The target was a putative N-acetyltransferase from Actinoplanes, possibly a single domain of it. Its site combined a largely nonpolar helical surface with neighbouring arginines and aromatic side chains. All structures and outcomes described here came from computation, and none was measured experimentally.

Target sequence: MGVGGERIGTQTVVRPARVGDLDAVAGVHVAARNGVLRDVQSAAQLAARAVVVRGAYVPAILGDPGRELLVAEHDGEVVGMALIGPPHDPAADVTRIGELWQIQVRPDHQGRGVGQALHRVCADSWRRRGLRTAHAEVWEANAGARRFYDRLGYRFDRRTRPAYGDTWFARLVRDVPW

Starting minibinder, 71 residues: MTIEELKSKVPDIDLDDILDKFVLELEKDGKEVLIIKPKGGLSLEDLLEIAAKFYKVNPELFKFIAVKLVK

The predicted pose of the binder on its target:
């Protein structure tokens, strides 16, 4: 049985990302975020965003020893990614709190347990590090992500910050069970 | 590259607002690299969105943009 909460079976395997996963991780991130952002960002902005994701963002998170990047494989294809690390809130106690920085599933693989499999491995990592609380942020207009977090037991902790137009990012918190 | 030179290359971006939230560094050891670092309280998504704004306005500038993940 593998460390890190790897699923037993033939469909979805979660593992640490490798340098060779760069294109696949970028593809997952771009596809998932485009599905969410296309009503609030122009095609030109989305195209620029995709270049930055592939050329700068994914390389940076692959090379960051302070964060952990996971991929989910389904039938040999990378279909999901998750990134965990220290909380971005400067007031948060880094010895007790971890953060889910990214969790993305390719649109054609959503609703099939991939995100849950990724999150289970994230939670196992937090538990091994002795962290007691996880933070995440969700855009209030992203109904799919809100349902995902609700099912996983995240709760709104009453902190928001501006997002697109008149909408908000909401901070979510969850206990990391022992 | 100076901040004024950067401002001239991205005229549609409110650099004062960005400098309130991010540290921008211009590396000068023979390579002009724009490094974007978040100040505390900002997410990686914020950093990605600002880097994308720079790229959208001036794609040639992107050759020299690095995203540095700092705490």

The binder initially engaged mainly through its third helix. Its Leu44, Leu48, Ala51, Ala52 and Tyr55 lay along the target surface running from Ala48 to Tyr57, while its Glu45, Asp46 and Glu49 paired with target arginines. Below, residues belong to the binder unless assigned to the target.

## Trial 1

The binder with glutamine in place of Glu45 was a weaker predicted hit than the starting design, which remained the running best. Glu45 had formed salt bridges with target Arg33 and Arg49, and the variant could not be placed reliably. Glutamine has a similar size but no charge, suggesting that the charge mattered.

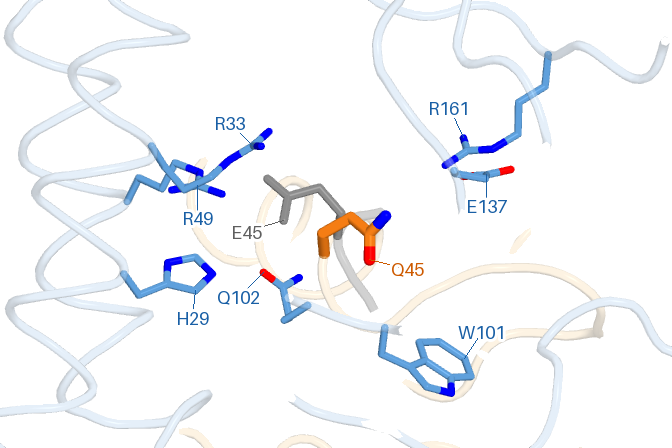
Glutamine (orange) in place of Glu45 (gray), overlaid on the earlier pose, with target residues including Arg33 and Arg49 in blue. These views use one predicted model apiece and draw its polar contacts as dashes; the discussion ignores those that don't recur across predictions.

## Trial 2

With tyrosine in place of Glu45 and lysine in place of Phe62, the running best was predicted to remain the better binder. No dependable pose emerged. The changes removed the charge facing target Arg33 and Arg49 and a fourth-helix ring resting on target Val51 and Val52. Either loss could have been responsible.

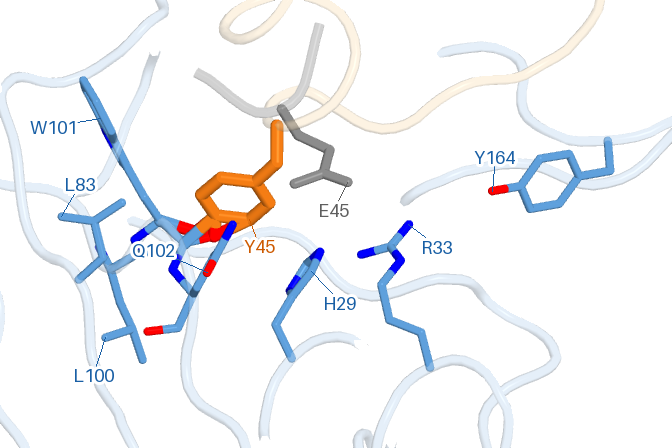
Tyrosine in place of Glu45, near target Arg33, Trp101 and Tyr164.

## Trial 3

The binder with glutamine in place of Ala52 was predicted to underperform the running best. Ala52 had sat against target Ala48 and Arg49. A polar amide may have been hard to bury there, although the variant's placement was too uncertain to show this.

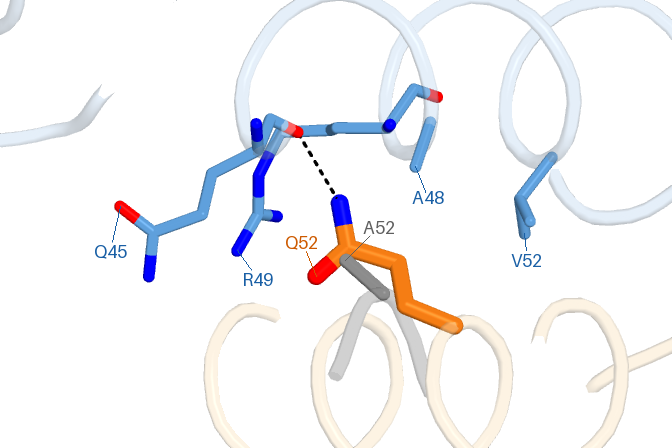
Glutamine in place of Ala52, near target Ala48, Arg49 and Val52.

## Trial 4

Isoleucine in place of Leu44 and alanine in place of Lys56 gave a better predicted binder. Ile44 kept leucine's hydrophobic contacts with target Tyr57 and Trp101. Lys56 had lain against target Gln45, whereas the new alanine only grazed target Ala48. These contacts did not explain the gain, and both changes were carried forward.

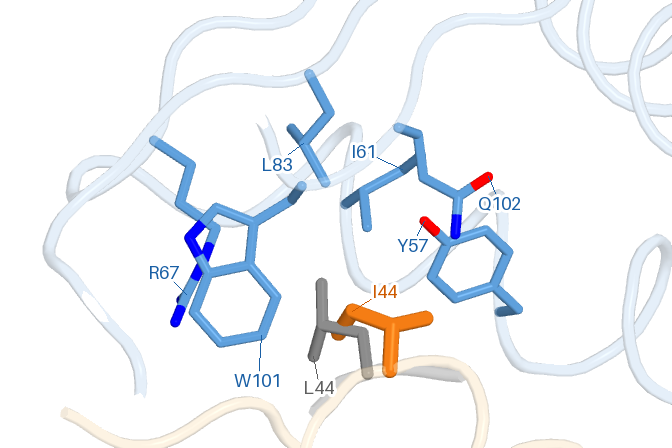
Isoleucine in place of Leu44, near target Tyr57, Ile61 and Trp101.

## Trial 5

The binder with glycine in place of Ala51 was a weaker predicted hit than the new running best. Without the methyl group, packing against target Val52 dwindled to a marginal contact. Glycine's flexibility may also have destabilized the third helix.

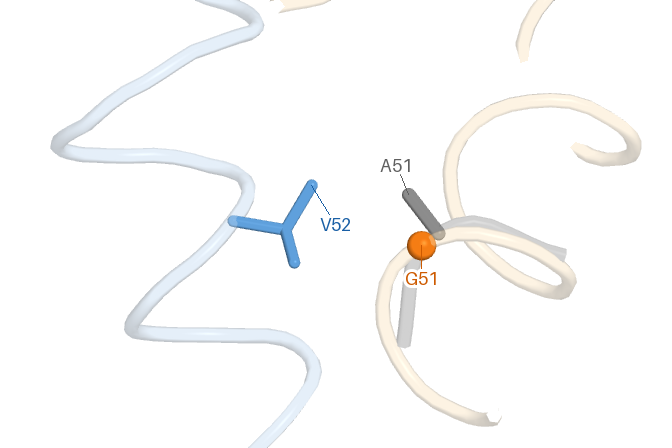
Glycine in place of Ala51, beside target Val52.

## Trial 6

Against a variant with leucine in place of Ser43 and tryptophan in place of Ala66, the running best was predicted to be much the better binder. Ser43, in the loop before the third helix, had made a hydrogen bond to target Arg161 that a leucine side chain cannot form. Ala66, on the third strand, had only brushed target Ala56. Without a reliable pose, the lost hydroxyl and the added bulk both remained possible causes.

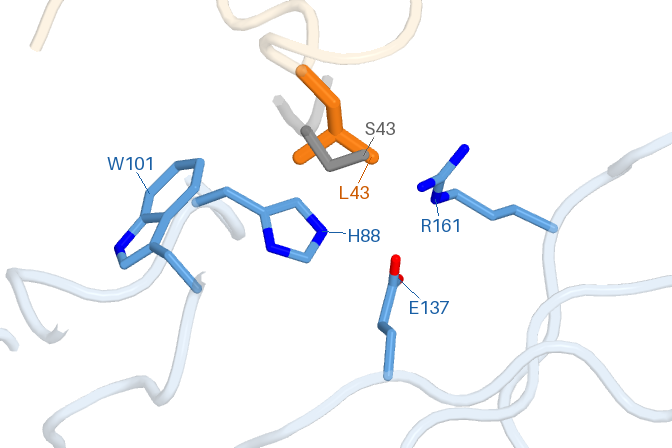
Leucine in place of Ser43, near target His88, Trp101 and Arg161.

## Trial 7

The binder with threonine in place of Ser43 and alanine in place of Leu61 underperformed the running best in the predictions. Its position on the target was uncertain. Threonine could in principle have preserved the hydrogen bond to target Arg161, and Leu61, in the fourth helix, had made no consistent target contact, so the cause was unclear.

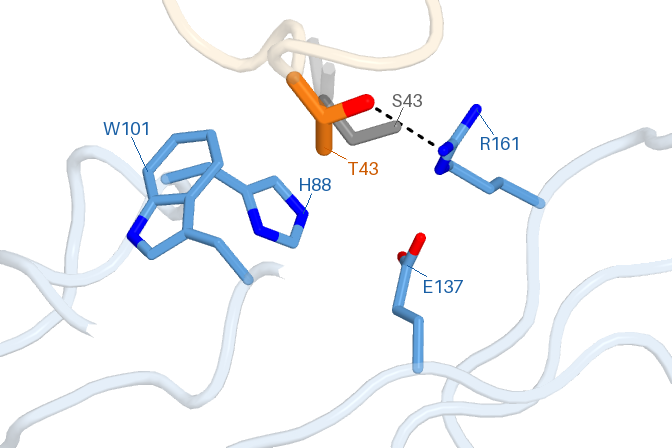
Threonine in place of Ser43, near target His88 and Arg161.

## Trial 8

Valine in place of Leu48 and aspartate in place of Ala52 gave a far worse predicted binder, with no trustworthy pose. Valine shortened a side chain that had reached target Val53 and Tyr57, while aspartate put a charge where alanine had met target Ala48 and Arg49. Either could have disturbed packing along the helix.

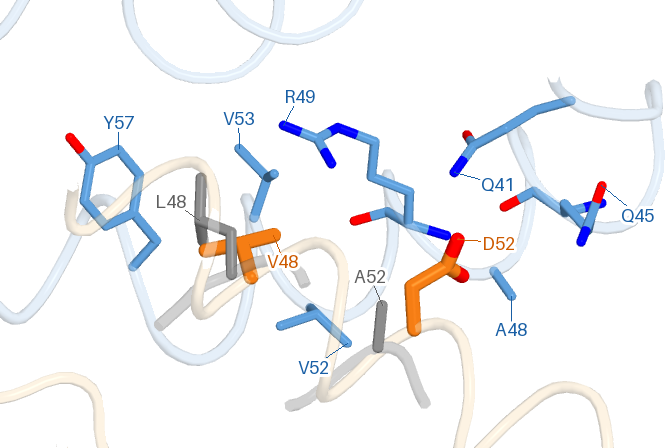
Valine in place of Leu48 and aspartate in place of Ala52, near target Ala48, Arg49, Val53 and Tyr57.

## Trial 9

The binder with tryptophan in place of Ala52 was a far weaker predicted hit than the running best. It could not be positioned with confidence. The large, rigid indole probably did not fit where alanine had nestled against target Ala48 and Arg49.

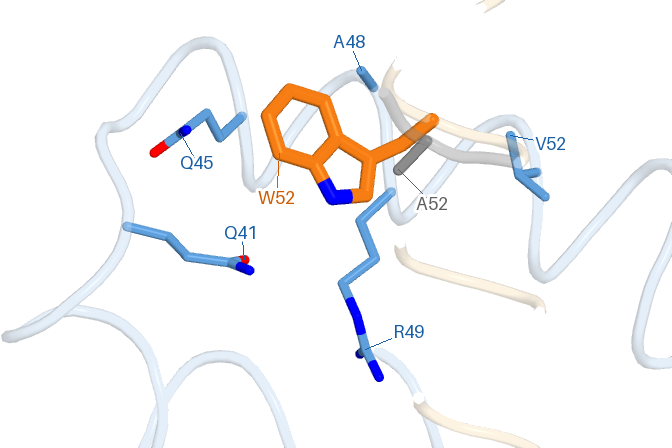
Tryptophan in place of Ala52, near target Gln45, Ala48 and Arg49.

## Trial 10

With phenylalanine in place of both Ala52 and Ala66, the running best was expected to remain the better binder by a wide margin. The alanines had faced target Ala48 and Arg49 and, loosely, target Ala56, but the variant had no dependable pose. Crowding by a ring at position 52 would agree with trial 9, though the changes were not separated.

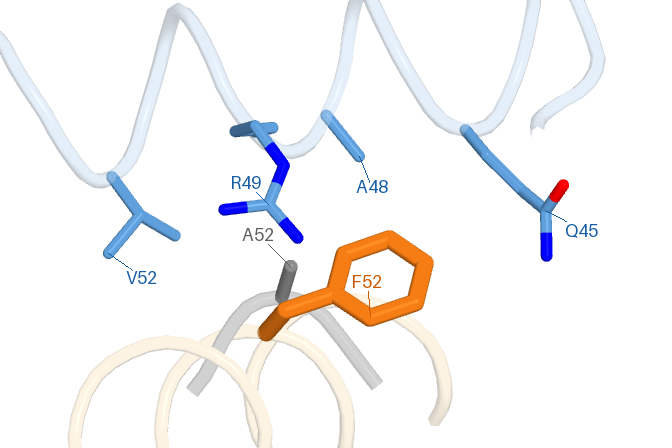
Phenylalanine in place of Ala52, near target Ala48, Arg49 and Val52.

## Trial 11

The binder with isoleucine in place of Glu45 was predicted to fall far short of the running best. In that design, Glu45 paired with target Arg33 and Arg49, hydrogen-bonded to target Tyr164 and rested against target Phe169. A hydrocarbon side chain cannot supply those polar interactions, which may explain why no reliable pose was found.

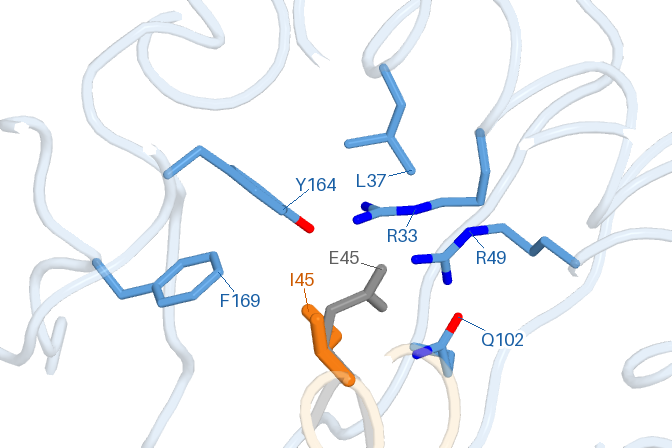
Isoleucine in place of Glu45, near target Arg33, Arg49, Tyr164 and Phe169.

## Trial 12

Isoleucine in place of Ala52 and glutamate in place of Ala66 gave a better predicted binder. Where alanine had met target Ala48 and Arg49, Ile52 lay against target Arg49 and Val52, plausibly adding hydrophobic contact without the bulk of a ring. Position 66 lost its faint contact with target Ala56.

Elsewhere, Ile44 reached target Ile61, Glu45 hydrogen-bonded to target Tyr57, and Glu49 gained a salt bridge with target Arg33. Hydrogen bonds from the Gly41 backbone to target His88 and from Ser43 to target Arg161 were lost, as was the packing of Ala51 against target Val52. Neither change could be credited alone, and both were carried forward.

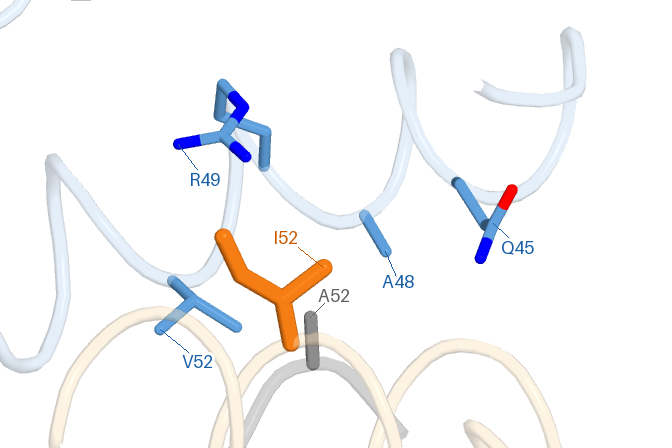
Isoleucine in place of Ala52, near target Ala48, Arg49 and Val52.

## Trial 13

The binder with isoleucine in place of Val67 was a stronger predicted hit than the running best. From the third strand, valine had scarcely reached target Ala56, whereas isoleucine settled against it. The extra carbon probably closed a small nonpolar gap. This variant became the running best.

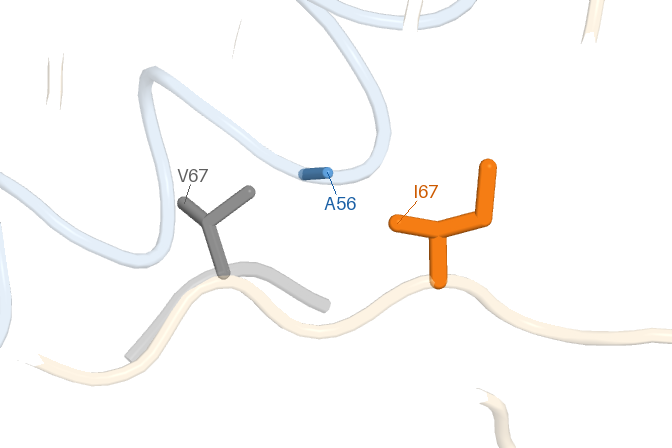
Isoleucine in place of Val67 beside target Ala56, with the earlier binder overlaid on the new pose.

## Trial 14

Against a variant with glutamate in place of Ile44 and isoleucine in place of Glu49, the running best was predicted to bind better. Ile44 had rested on target Ile61 and Arg67. In a shifted pose, Glu44 paired with that arginine, hydrogen-bonded to target Tyr57 and contacted target Trp101. Position 49 traded salt bridges with target Arg33 and Arg49 for packing against target Tyr164. Although Glu45 regained target Arg33, the new interactions apparently did not make up for those lost.

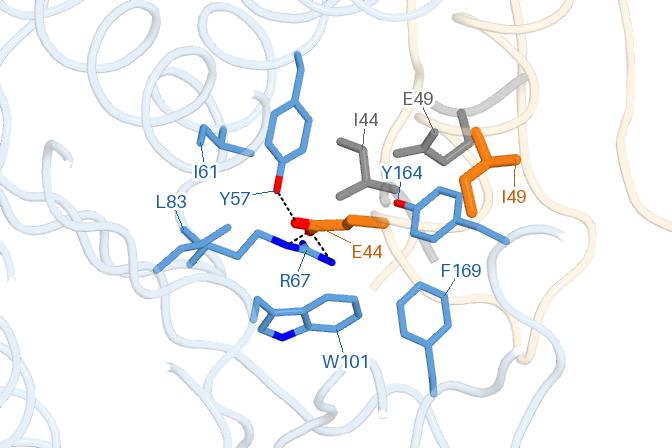
Glutamate in place of Ile44 and isoleucine in place of Glu49, near target Tyr57, Arg67, Trp101 and Tyr164.

## Trial 15

The binder with valine in place of Ile13 and histidine in place of Tyr55 was computed to underperform the running best. Loop position 13 had no lasting target contact before or after. His55 met target Ala48, Val51 and Val52 as tyrosine had, but the pose shifted, parting Ile44 from target Ile61 and breaking the hydrogen bond from Glu45 to target Tyr57. The smaller, more polar ring may have suited its nonpolar patch less well, though an effect of Val13 was not excluded.

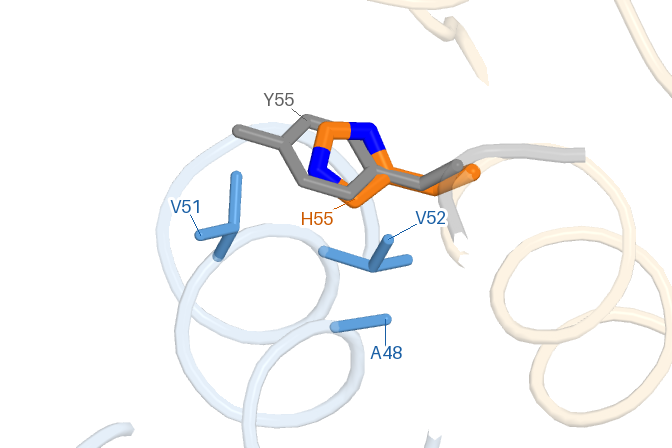
Histidine in place of Tyr55, near target Ala48, Val51 and Val52.

## Trial 16

Aspartate in place of Val23 and glycine in place of Ala51 gave a worse predicted binder. Position 23, on the first strand, still lacked a consistent target contact, and position 51 still only skimmed target Val52. Contacts around positions 43 to 45 rearranged, with gains and losses that offered no clear explanation. Aspartate in a strand and glycine in a helix may each have unsettled the fold.

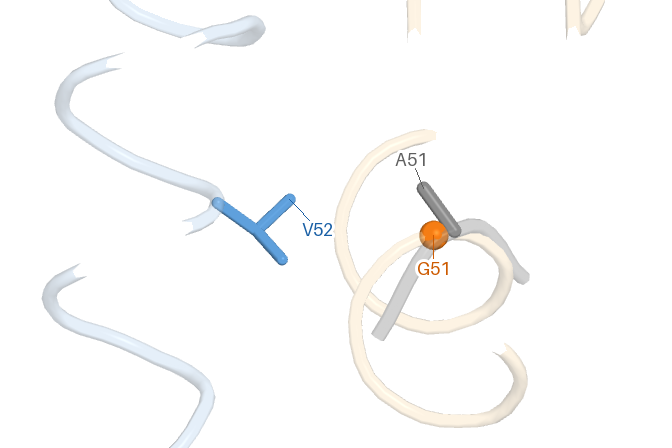
Glycine in place of Ala51, with target Val52.

## Trial 17

The binder with aspartate in place of Val23 and threonine in place of Ser43 was a weaker predicted hit than the running best. Thr43 kept serine's contact with target Trp101 and added target His88, while position 23 again had no regular target partner. The contacts did not account for the decline, and neither change was tested alone.

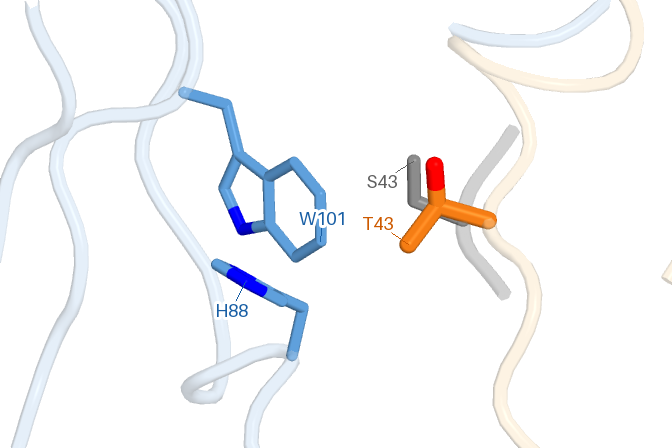
Threonine in place of Ser43, near target His88 and Trp101.

## Trial 18

With tryptophan in place of Leu48 and phenylalanine in place of Tyr55, the running best was predicted to remain by far the better binder. Trp48 kept target Val52 and Tyr57 but exchanged target Val53 for target Ala56 and Ala60. Phe55 retained tyrosine's partners. Ile67 and Leu69 both lost target Ala56, and Ile44 lost target Ile61, suggesting that the indole displaced its neighbours, although the missing hydroxyl at position 55 may also have mattered.

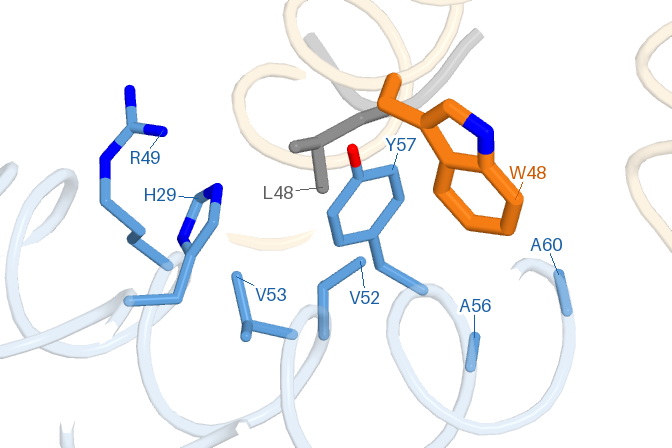
Tryptophan in place of Leu48, near target Val52, Val53, Ala56, Tyr57 and Ala60.

## The final design and the target's preferences

The best design overall came from trial 13. It carried isoleucine in place of Leu44, Ala52 and Val67, alanine in place of Lys56, and glutamate in place of Ala66. It was predicted to bind far better than the starting design, with a confidently modelled interface.

Final sequence: MTIEELKSKVPDIDLDDILDKFVLELEKDGKEVLIIKPKGGLSIEDLLEIAIKFYAVNPELFKFIEIKLVK

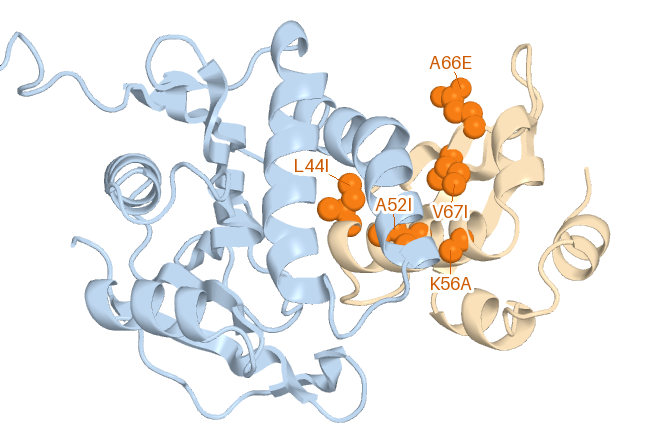
The whole final complex, with the target pale blue, the binder pale orange and side chains that differ from the start as orange spheres.

The predictions favored a helix with medium-sized aliphatic side chains: Ile44 against target Ile61 and Arg67, Leu48 against target Val52, Val53 and Tyr57, and Ile52 against target Arg49 and Val52. Tyr55 covered target Ala48, Val51 and Val52, and a small residue at position 56 met target Ala44 and Gln45. From the third strand, Ile67 and Leu69 extended the nonpolar face over target Ala56. Acidic side chains complemented the surrounding arginines, with Glu45 finally pairing with target Arg67, Asp46 with target Arg161, and Glu49 with target Arg33 and Arg49.

Single changes argued against removing the charge at position 45, placing glycine at 51, or placing glutamine or tryptophan at 52. Paired changes argued less directly against resizing Leu48, replacing Ser43 or Tyr55, or exchanging the nonpolar and acidic roles of positions 44 and 49. Overall, the predictions favored a closely fitted aliphatic face bordered by carboxylates, without added aromatic bulk at its centre.